# Tuning a minibinder against a cyanobacterial nuclease

Target nuclease: MVQALSDDSFQADVEHLSLLTTDLWYPSETDAPVTVVAWPAPLADPWPPLPSGSVVTEHPADQFFRPILSQPFWHSAQGEHLAQRYQALQDFLYTHLTNLRTYRVGQVEVTLSIMGHHASGGCLGVQTTLVET

Starting binder, 94 residues: SMSVPEMVEELKRILSSLKVRPATFMSKYIFSHKYAKKIGDEELADKIDDAFMNGDQEALIELIKELIERVAEKSLEYLKKMRYVLKKKEERNQ

A model of the two together, with the target as the first chain:
Amino acid sequence: MVQALSDDSFQADVEHLSLLTTDLWYPSETDAPVTVVAWPAPLADPWPPLPSGSVVTEHPADQFFRPILSQPFWHSAQGEHLAQRYQALQDFLYTHLTNLRTYRVGQVEVTLSIMGHHASGGCLGVQTTLVET
Amino acid sequence: SMSVPEMVEELKRILSSLKVRPATFMSKYIFSHKYAKKIGDEELADKIDDAFMNGDQEALIELIKELIERVAEKSLEYLKKMRYVLKKKEERNQ
């Protein structure tokens, strides 16, 4: 049961993560969609995949979620739904992945990602774009 | 840093987005509050804070319209000041 599910479980988790992020937007000075990043194990580059020449910084996993889940606005009727979606996303990532880290690539227009290791040997996570002037 | 004309165009872009996603509402707050502070209008920044904390999207939209006007006024005041300074330097050089 366990080994027969490892490759199927990666694809199932990618599909589940895609559903969790459907029409999910990350707020900064502009908002941007959250999208899935998936790297199967057999041919994956070393984690994390890095663009050439970019300034990249590594941060604790909770930095991805802190700007959203720590804000009082998200307890309001208008914000509660978004907070619930981000809580579900956090729960999924923390339950299904290990060695989660948040990566920031670039300045002003920043690619923000949270990525972890999947039990199948692949890497899985999500990314979005921030604007920080 | 962003110039005053760039600030006005960015504020117009934010205002033209009428999508009511919670993330968009928060993004409008983040950008408008920053620029109200940047032009030194503490009263407007406080009103923007209040609209955000109350979840009042219509109030925030009206405050962004007010912000655009105040940014334009500050830009014009700066240009008038610079014209005066340049005119005084020109008179001295004659």
């Amino acid at each position: 049961m366990v080994q027969a599910l490892s490759d199927d479980s990666f694809q199932a988790d990618v599909e589940h993560l895609s559903l969790l992020t459907t029409d999910l937007w990350y707020p900064s000075e502009t908002d941007a969609p959250v999208t899935v990043v998936a790297w199967p194990a057999p041919l994956a580059d070393p984690w994390p995949p890095l663009p050439s020449g970019s300034v990249v910084t590594e941060h604790p996993a909770d930095q991805f979620f802190r700007p959203i889940l720590s804000q009082p606005f998200w307890h309001s009727a208008q914000g509660e739904h978004l907070a619930q979606r981000y809580q579900a996303l956090q729960d999924f990532l923390y339950t299904h992945l290990t060695n989660l880290r948040t990566y920031r690539v670039g300045q002003v227009e920043v690619t923000l990602s949270i990525m972890g290791h999947h039990a199948s040997g692949g890497c899985l996570g999500v990314q979005t774009t921030l604007v920080e002037t | 840093s962003m110039s005053v004309p760039e600030m006005v165009e960015e504020l117009k872009r934010i205002l033209s987005s009428l999508k009511v996603r919670p993330a968009t509402f928060m993004s409008k707050y983040i950008f408008s509050h920053k620029y109200a502070k940047k032009i030194g209008d503490e009263e407007l920044a406080d009103k923007i804070d209040d609209a955000f904390m109350n979840g009042d999207q219509e109030a925030l939209i009206e405050l962004i319209k007010e912000l655009i006007e105040r940014v334009a006024e500050k830009s014009l005041e700066y240009l008038k000041k610079m014209r005066y300074v340049l005119k005084k330097k020109e008179e001295r050089n004659q």

The site has two parts. A strand and loop of the target, from Trp25 to Ala32, carry the acidic Glu29 and Asp31, with Val108, Glu109, Val131 and Thr133 nearby. Alongside lies a largely hydrophobic patch around Phe73, Trp74, Gln78 and Leu82. The starting binder meets both mainly through its second helix.

All the structures and binding effects here are computed, and none is measured. Each mutant is compared with the parent, meaning the best design so far. Edits always refer to the binder.

## Mutant 1: P22K, F25H, M26I, G55D

Binder Pro22 rests on target Gln78 and Leu82, Phe25 on Phe73, and Met26 on Pro27, Gln71 and Trp74. The Gly55 backbone hydrogen-bonds to Gln78.

The mutant ranks worse and has no reliable pose. Adding polar groups around a hydrophobic patch is a plausible cause, though the four edits cannot be separated.

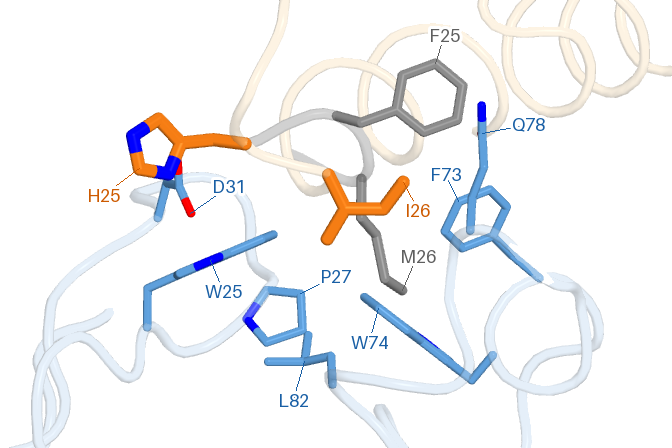
M26I and F25H near target Pro27, Phe73 and Trp74, with old side chains gray, new ones orange and target residues blue. The close-ups each come from a single predicted structure, whose polar contacts are dashed; the text goes by what most predictions agree on, which may be fewer bonds.

## Mutant 2: A23P, M26R

Binder Ala23 nestles against target Trp25, Pro27 and Asp31, while Met26 reaches Pro27, Gln71 and Trp74.

The pair underperforms in silico, and its placement is uncertain. Proline may disturb the start of the helix, and arginine brings a charge to mostly nonpolar neighbors.

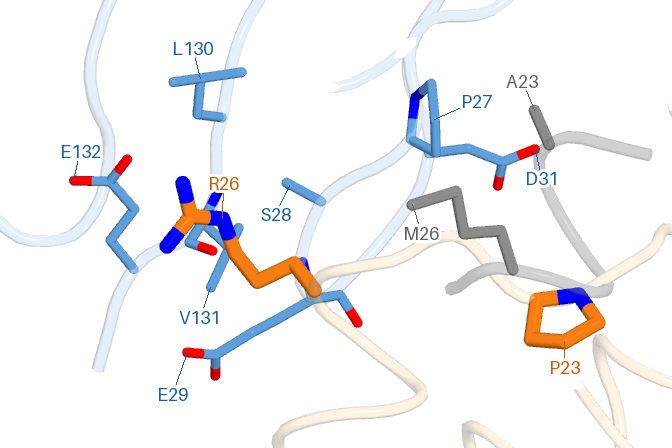
M26R and A23P overlaid on the parent's pose, near target Pro27, Glu29 and Asp31.

## Mutant 3: I30Y, Q57Y

In the parent, Ile30 lies against target Ser28 and Glu29, and Gln57 hydrogen-bonds to target Gln78.

The result is a predicted loss, with no trustworthy pose. Tyrosine may be too bulky beside the loop, or unable to replace the glutamine's bond.

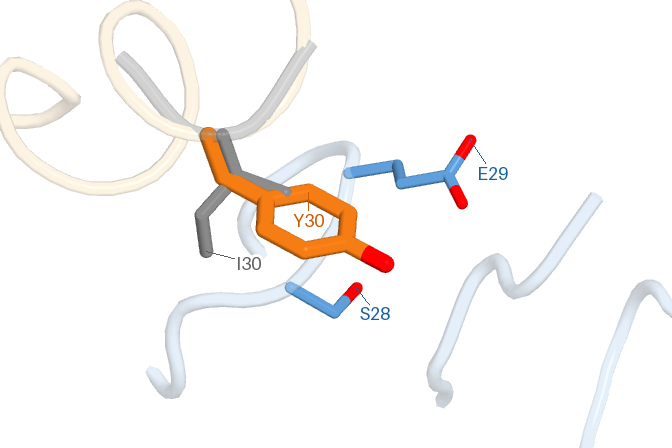
I30Y overlaid on the parent's pose, beside target Ser28 and Glu29.

## Mutant 4: S17K, F31L, K65A, K87R

Of these four binder residues, only Phe31 has a steady contact, against target Glu29.

This mutant ranks better and becomes the parent, with all four edits carried forward. Leu31 only grazes Glu29 and the other three still make no steady contact, so the contacts do not explain the gain.

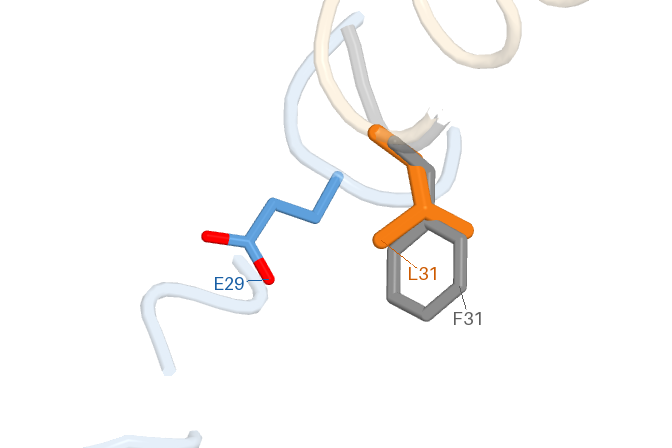
F31L beside target Glu29.

## Mutant 5: M26F, S27L, L31Y, F52Y

Binder Ser27 hydrogen-bonds to the backbone of target Ser28, Thr30 and Asp31. Met26 sits against Pro27, Gln71 and Trp74, Leu31 grazes Glu29, and Phe52 meets Phe73.

A large predicted loss follows, and the model cannot place the binder reliably. All four side chains grow, which may crowd the interface, and leucine lacks serine's bonding hydroxyl.

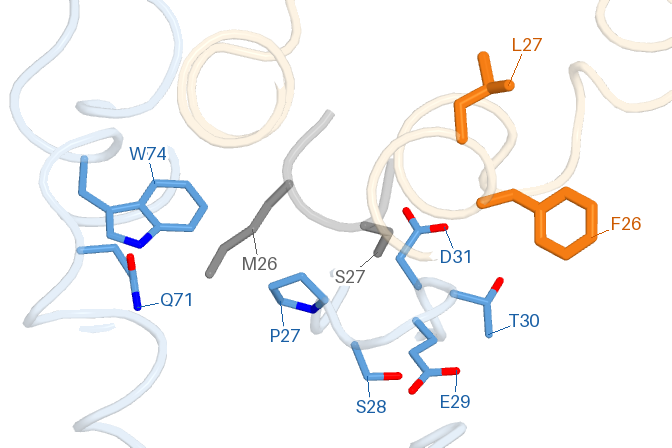
S27L and M26F overlaid on the parent's pose, near target Pro27 to Asp31 and Trp74.

## Mutant 6: A23D, F25T, I30L, F52Y

Binder Phe25 and Phe52 both touch target Phe73. Ala23 contacts Trp25, Pro27 and Asp31, and Ile30 contacts Ser28 and Glu29.

The mutant ranks far worse, without a dependable pose. Asp23 would put a negative charge beside target Asp31, and Thr25 gives up an aromatic contact. Either could contribute.

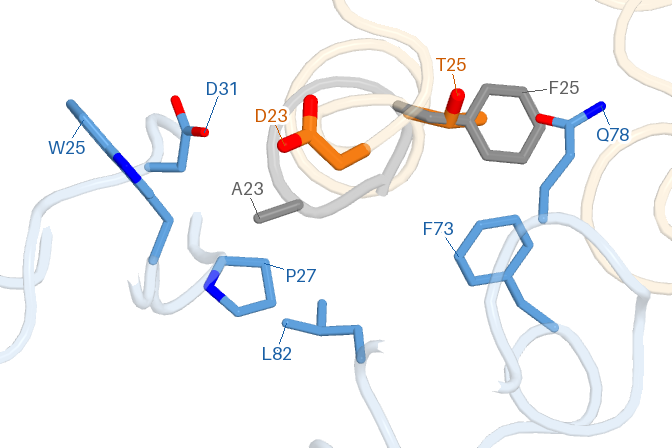
A23D and F25T overlaid on the parent's pose, near target Trp25, Asp31 and Phe73.

## Mutant 7: P22E, E69K

In this parent, Pro22 touches target Phe73, Gln78 and Leu82. Binder Glu69 has no steady partner on the target.

In silico, the mutant underperforms. Glu22 keeps Gln78 and Leu82 but loses Phe73, and Lys69 makes no steady contact. A charged side chain probably suits this patch less than proline's compact ring, although the edit is not tested alone.

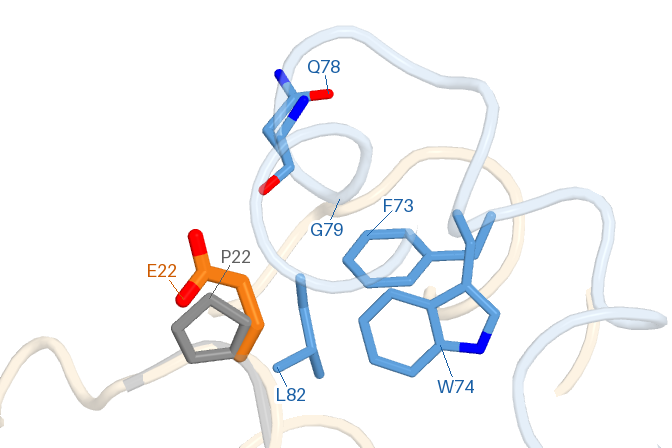
P22E near target Phe73, Gln78 and Leu82.

## Mutant 8: V20I, K88I

Neither Val20, in a binder loop, nor Lys88, in the fifth helix, touches the target steadily.

The predicted gain is large, and both edits pass into the new parent. Ile20 still makes no steady contact, but Ile88 packs against target Thr30. Binder Tyr35 now hydrogen-bonds to target Thr133, Lys81 touches Thr133, and Tyr84 reaches Val108. Meanwhile, Ser27 loses its three bonds to the target backbone.

A nonpolar residue at 88 may let the fifth helix settle against the target as a second contact surface. Ile20 could also help from within the binder.

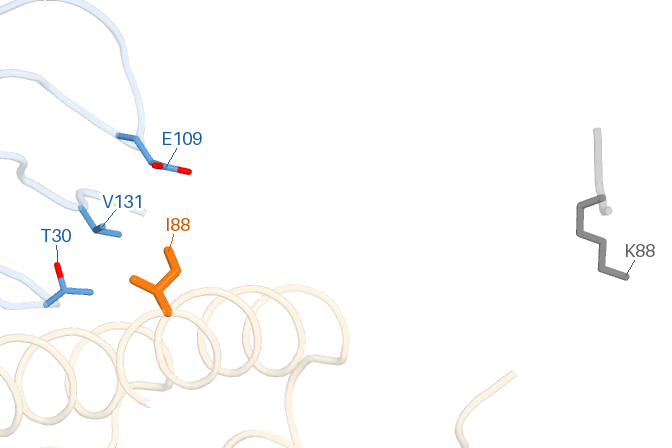
K88I with the old binder overlaid on the new pose, near target Thr30, Glu109 and Val131.

## Mutant 9: A23I, K89R

Binder Ala23 touches target Trp25 and Asp31. Lys89 lies on target Thr30 and hydrogen-bonds to the Glu29 backbone.

The ranking is about the same, so the parent stays. Ile23 adds target Pro27, Trp74 and Leu82, while Arg89 switches to Trp25 and a salt bridge with Asp31. However, binder Arg21, Pro22 and Tyr84 each lose a packing contact, which may offset the additions.

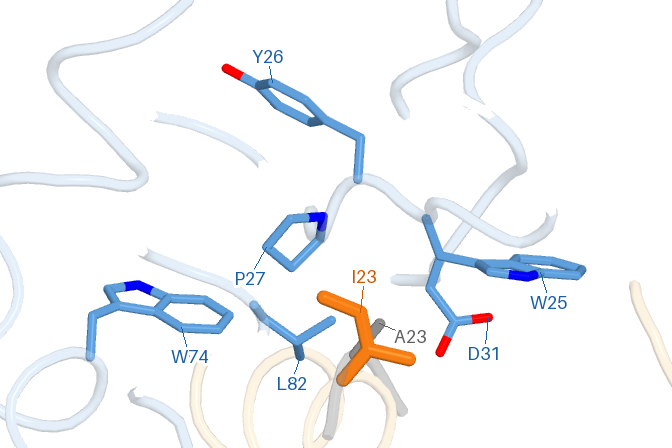
A23I among target Trp25, Pro27, Asp31, Trp74 and Leu82.

## Mutant 10: L31F, K89L

Binder Leu31 leans on target Glu29, and Lys89 contacts Thr30 and the Glu29 backbone.

The mutant is level with the parent in silico. Phe31 keeps Glu29, and Leu89 keeps Thr30 without the hydrogen bond. Ser27 regains its three bonds, while Pro22 and Lys81 each lose a contact. The charge at 89 appears dispensable.

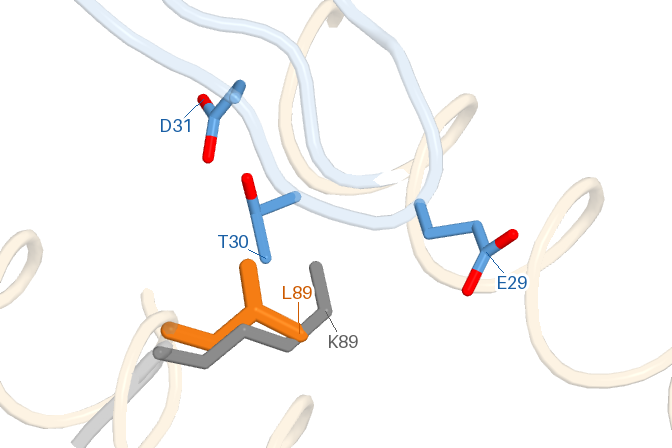
K89L beside target Glu29, Thr30 and Asp31.

## Mutant 11: S27E, L31R

The parent's Ser27 sits against target Thr30, and its Leu31 against Glu29.

This pair ranks far worse and yields no reliable pose. Glu27 would bring a longer, negative side chain to an already acidic loop. Arg31 could in principle pair with Glu29, but any such benefit fails to rescue the mutant.

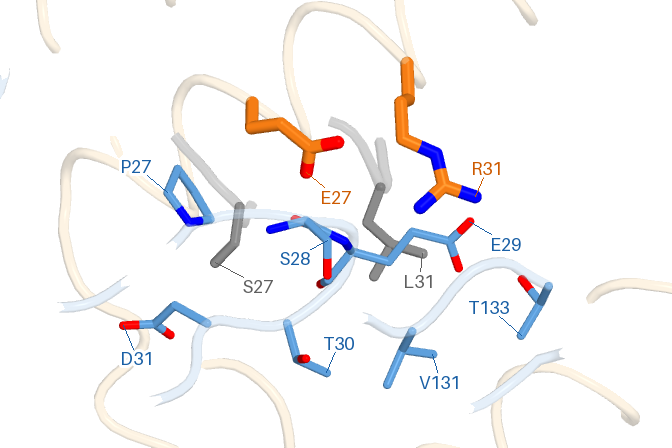
S27E and L31R overlaid on the parent's pose, along target Pro27 to Asp31.

## Mutant 12: R21L, L31F, F52L, Q94L

Binder Arg21 lies on target Trp25 and forms a salt bridge with Asp31, whose backbone accepts a hydrogen bond from Gln94. Leu31 touches Glu29, and Phe52 touches Phe73.

The mutant underperforms badly in silico, with its pose in doubt. Removing two polar partners of Asp31 is a likely cause, as is losing the ring at 52. Phe31 is less suspect, being tolerated in mutant 10.

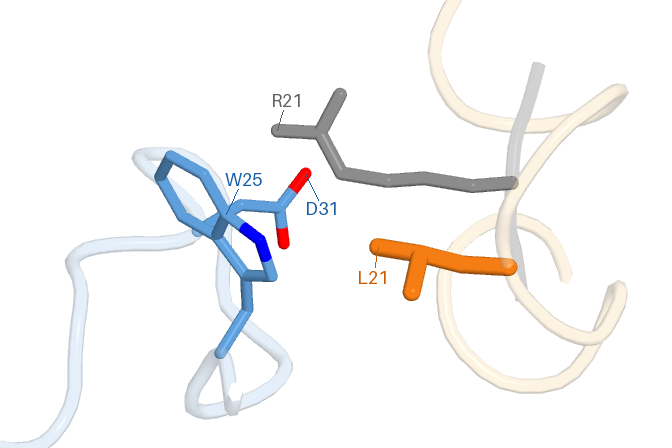
R21L near target Trp25 and Asp31.

## Mutant 13: M26F, I30L

Binder Met26 contacts target Pro27, Gln71 and Trp74, and Ile30 spans Ser28 and Glu29.

The ranking hardly moves. Phe26 keeps all three partners and adds Phe73, while Leu30 holds only Ser28. Both seem acceptable here, which hints that other edits drive the losses in mutants 5 and 6, though those have an earlier parent.

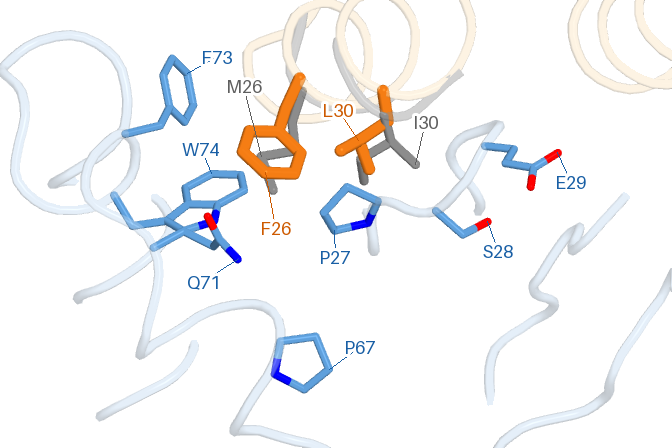
M26F and I30L near target Pro27, Ser28, Phe73 and Trp74.

## Mutant 14: P22Q, T24V, L31F, V85I

Binder Pro22 touches target Leu82, Thr24 touches Asp31, and Leu31 touches Glu29. Val85 contacts both Glu29 and Thr133.

The predicted loss is large, and the binder shifts. Gln22 merely brushes Asp31, Val24 moves to Phe73, Phe31 loses steady contact, and Ile85 keeps only Glu29. Binder Ala23, Met26 and Ser27 each lose a contact too. New interactions, including a salt bridge from Arg21 to target Glu80, apparently cannot make up for displacing the second helix.

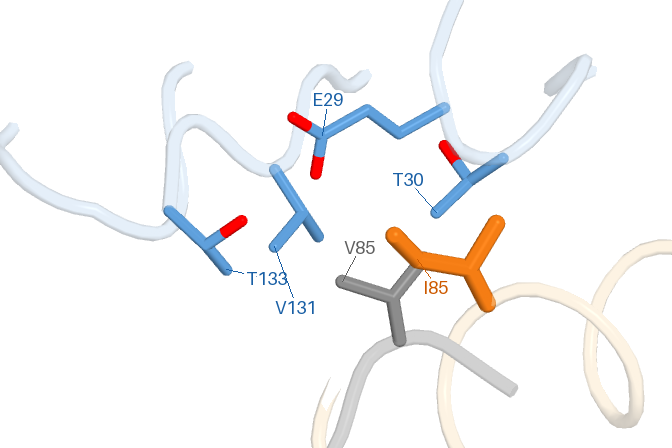
V85I near target Glu29, Thr30, Val131 and Thr133.

## Mutant 15: K81R, K89I

Binder Lys81 rests on target Thr133, and Lys89 contacts Thr30 and the Glu29 backbone.

There is no clear predicted change. Arg81 and Ile89 preserve the packing, and Ser27 recovers its hydrogen bonds. As in mutant 10, a nonpolar side chain seems to serve as well as lysine at 89.

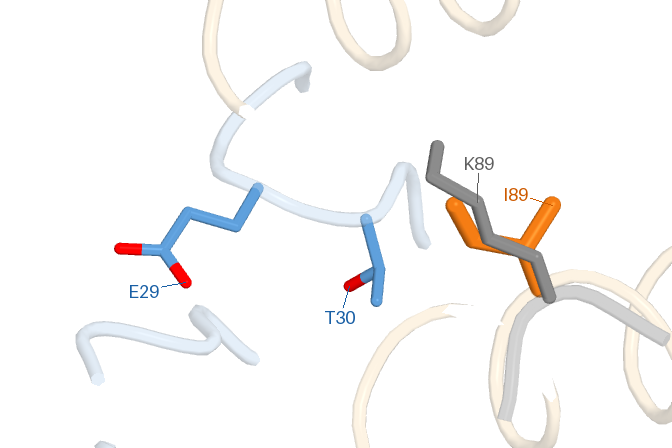
K89I beside target Glu29 and Thr30.

## Mutant 16: M26Q, V85A, I88M, K89A

Binder Met26 meets target Pro27, Gln71 and Trp74. On the fifth helix, Val85 touches Glu29 and Thr133, Ile88 and Lys89 touch Thr30, and Lys89 also bonds to the Glu29 backbone.

The mutant ranks about even with the parent. Gln26 packs on Pro27 and Trp74 and hydrogen-bonds to the latter, so a neutral polar residue can apparently fit. The alanines make only faint contacts, but Met88 and Tyr84 reach target Val131, perhaps compensating.

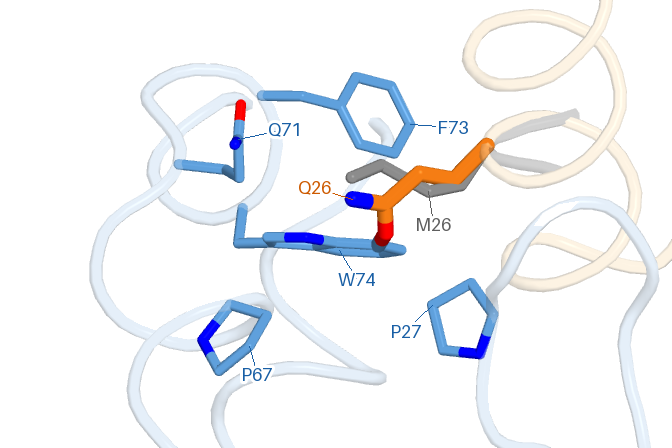
M26Q near target Pro27, Gln71, Phe73 and Trp74.

## Mutant 17: M26P, I30K, Q57M, V85T

Binder Met26 and Ile30 together cover target Pro27 to Glu29, with Met26 also reaching Gln71 and Trp74. Gln57 skims Gln78, and Val85 touches Glu29 and Thr133.

The mutant ranks far worse, and no convincing pose emerges. Pro26 is a natural suspect, since proline lacks the backbone NH that a helix uses, but the other edits may share the blame.

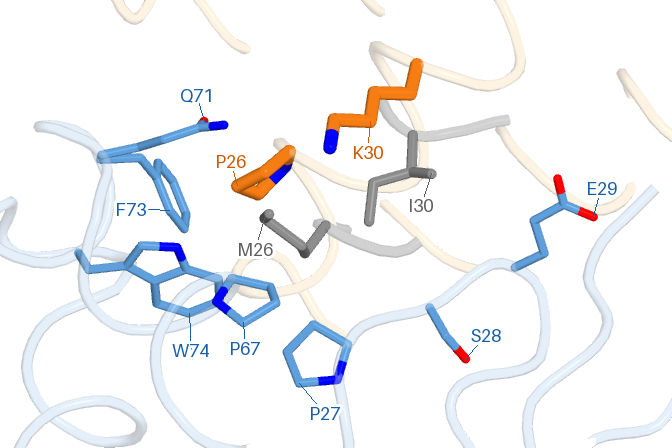
M26P and I30K near target Pro27, Glu29 and Trp74.

## Mutant 18: A23K, F52M, R92A, Q94S

Binder Arg92 and Gln94 both hydrogen-bond to the target Asp31 backbone, and Arg92 also bonds to Thr30. Ala23 touches Trp25 and Asp31, and Phe52 touches Phe73.

A large predicted loss comes with a shifted pose. Lys23 and Met52 keep their partners, and Lys23 adds a backbone bond to Asp31, but Ala92 and Ser94 make no steady contact. Releasing the binder's C-terminal grip may be the main cost.

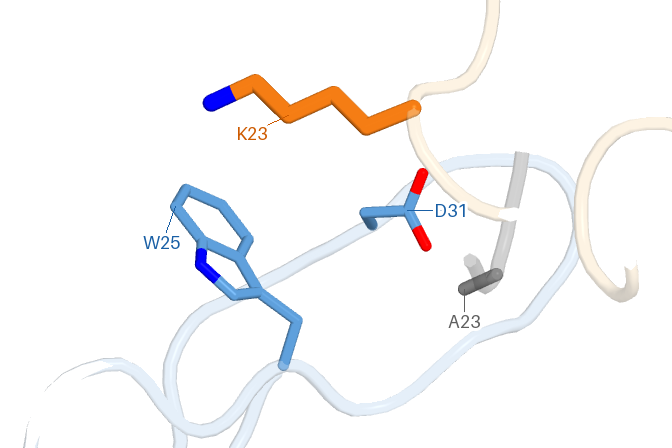
A23K with the old binder overlaid on the new pose, beside target Trp25 and Asp31.

## Mutant 19: L31F, I88K

Binder Leu31 lies against target Glu29, and Ile88 against Thr30.

The mutant falls far below the parent in silico. Phe31 just grazes Glu29, and Lys88 has no steady contact. Binder Lys81 loses target Thr133, and Tyr84 loses Val108 and its hydrogen bond to Glu109. Since Phe31 is tolerated in mutant 10 and Ile20 is still present, position 88 is the likeliest cause.

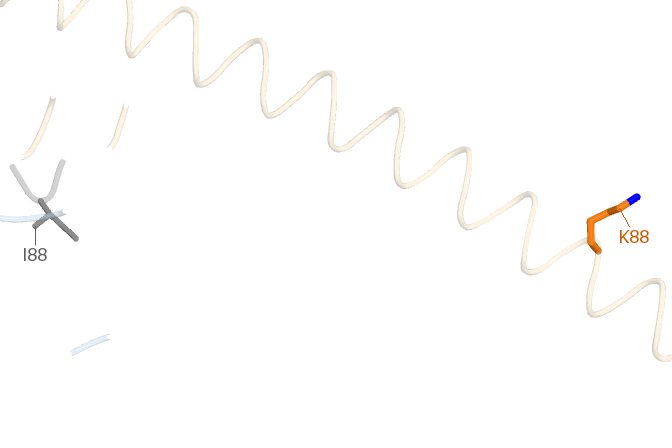
I88K with the old binder overlaid on the new pose, and no target residue near enough to draw.

## What this target wants from a binder

The best design overall is mutant 8, which carries S17K, V20I, F31L, K65A, K87R and K88I. It ranks far better than the start and has a confidently predicted interface.

Final sequence: SMSVPEMVEELKRILSKLKIRPATFMSKYILSHKYAKKIGDEELADKIDDAFMNGDQEALIELIAELIERVAEKSLEYLKKMRYVLRIKEERNQ

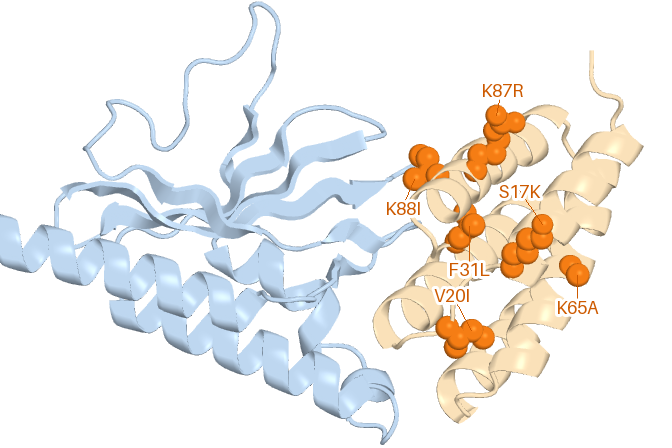
The final complex, with the target pale blue, the binder pale orange and side chains that differ from the start as orange spheres.

The predictions favor two binder helices meeting the target's Glu29 to Asp31 stretch. The best-supported preference is a nonpolar residue at binder position 88, isoleucine or apparently methionine, in place of lysine. It goes with Lys81 reaching target Thr133 and Tyr84 reaching Val108 in the final design. Neighboring position 89 accepts varied side chains.

On the second helix, the predictions favor Pro22, a nonpolar residue at 23, a small serine at 27 and an aliphatic residue at 30. Position 26 can take methionine, phenylalanine or glutamine against target Trp74. Phe25 and Phe52 seem worth keeping against target Phe73, as do Arg21, Arg92 and Gln94 as polar partners for Asp31.

The modelled losses argue against acids near target Asp31, charges on the hydrophobic patch, and new prolines in the second helix. These edits all come in combination, so each warning is an inference. Extra contacts or restored hydrogen bonds do not by themselves ensure a better predicted binder.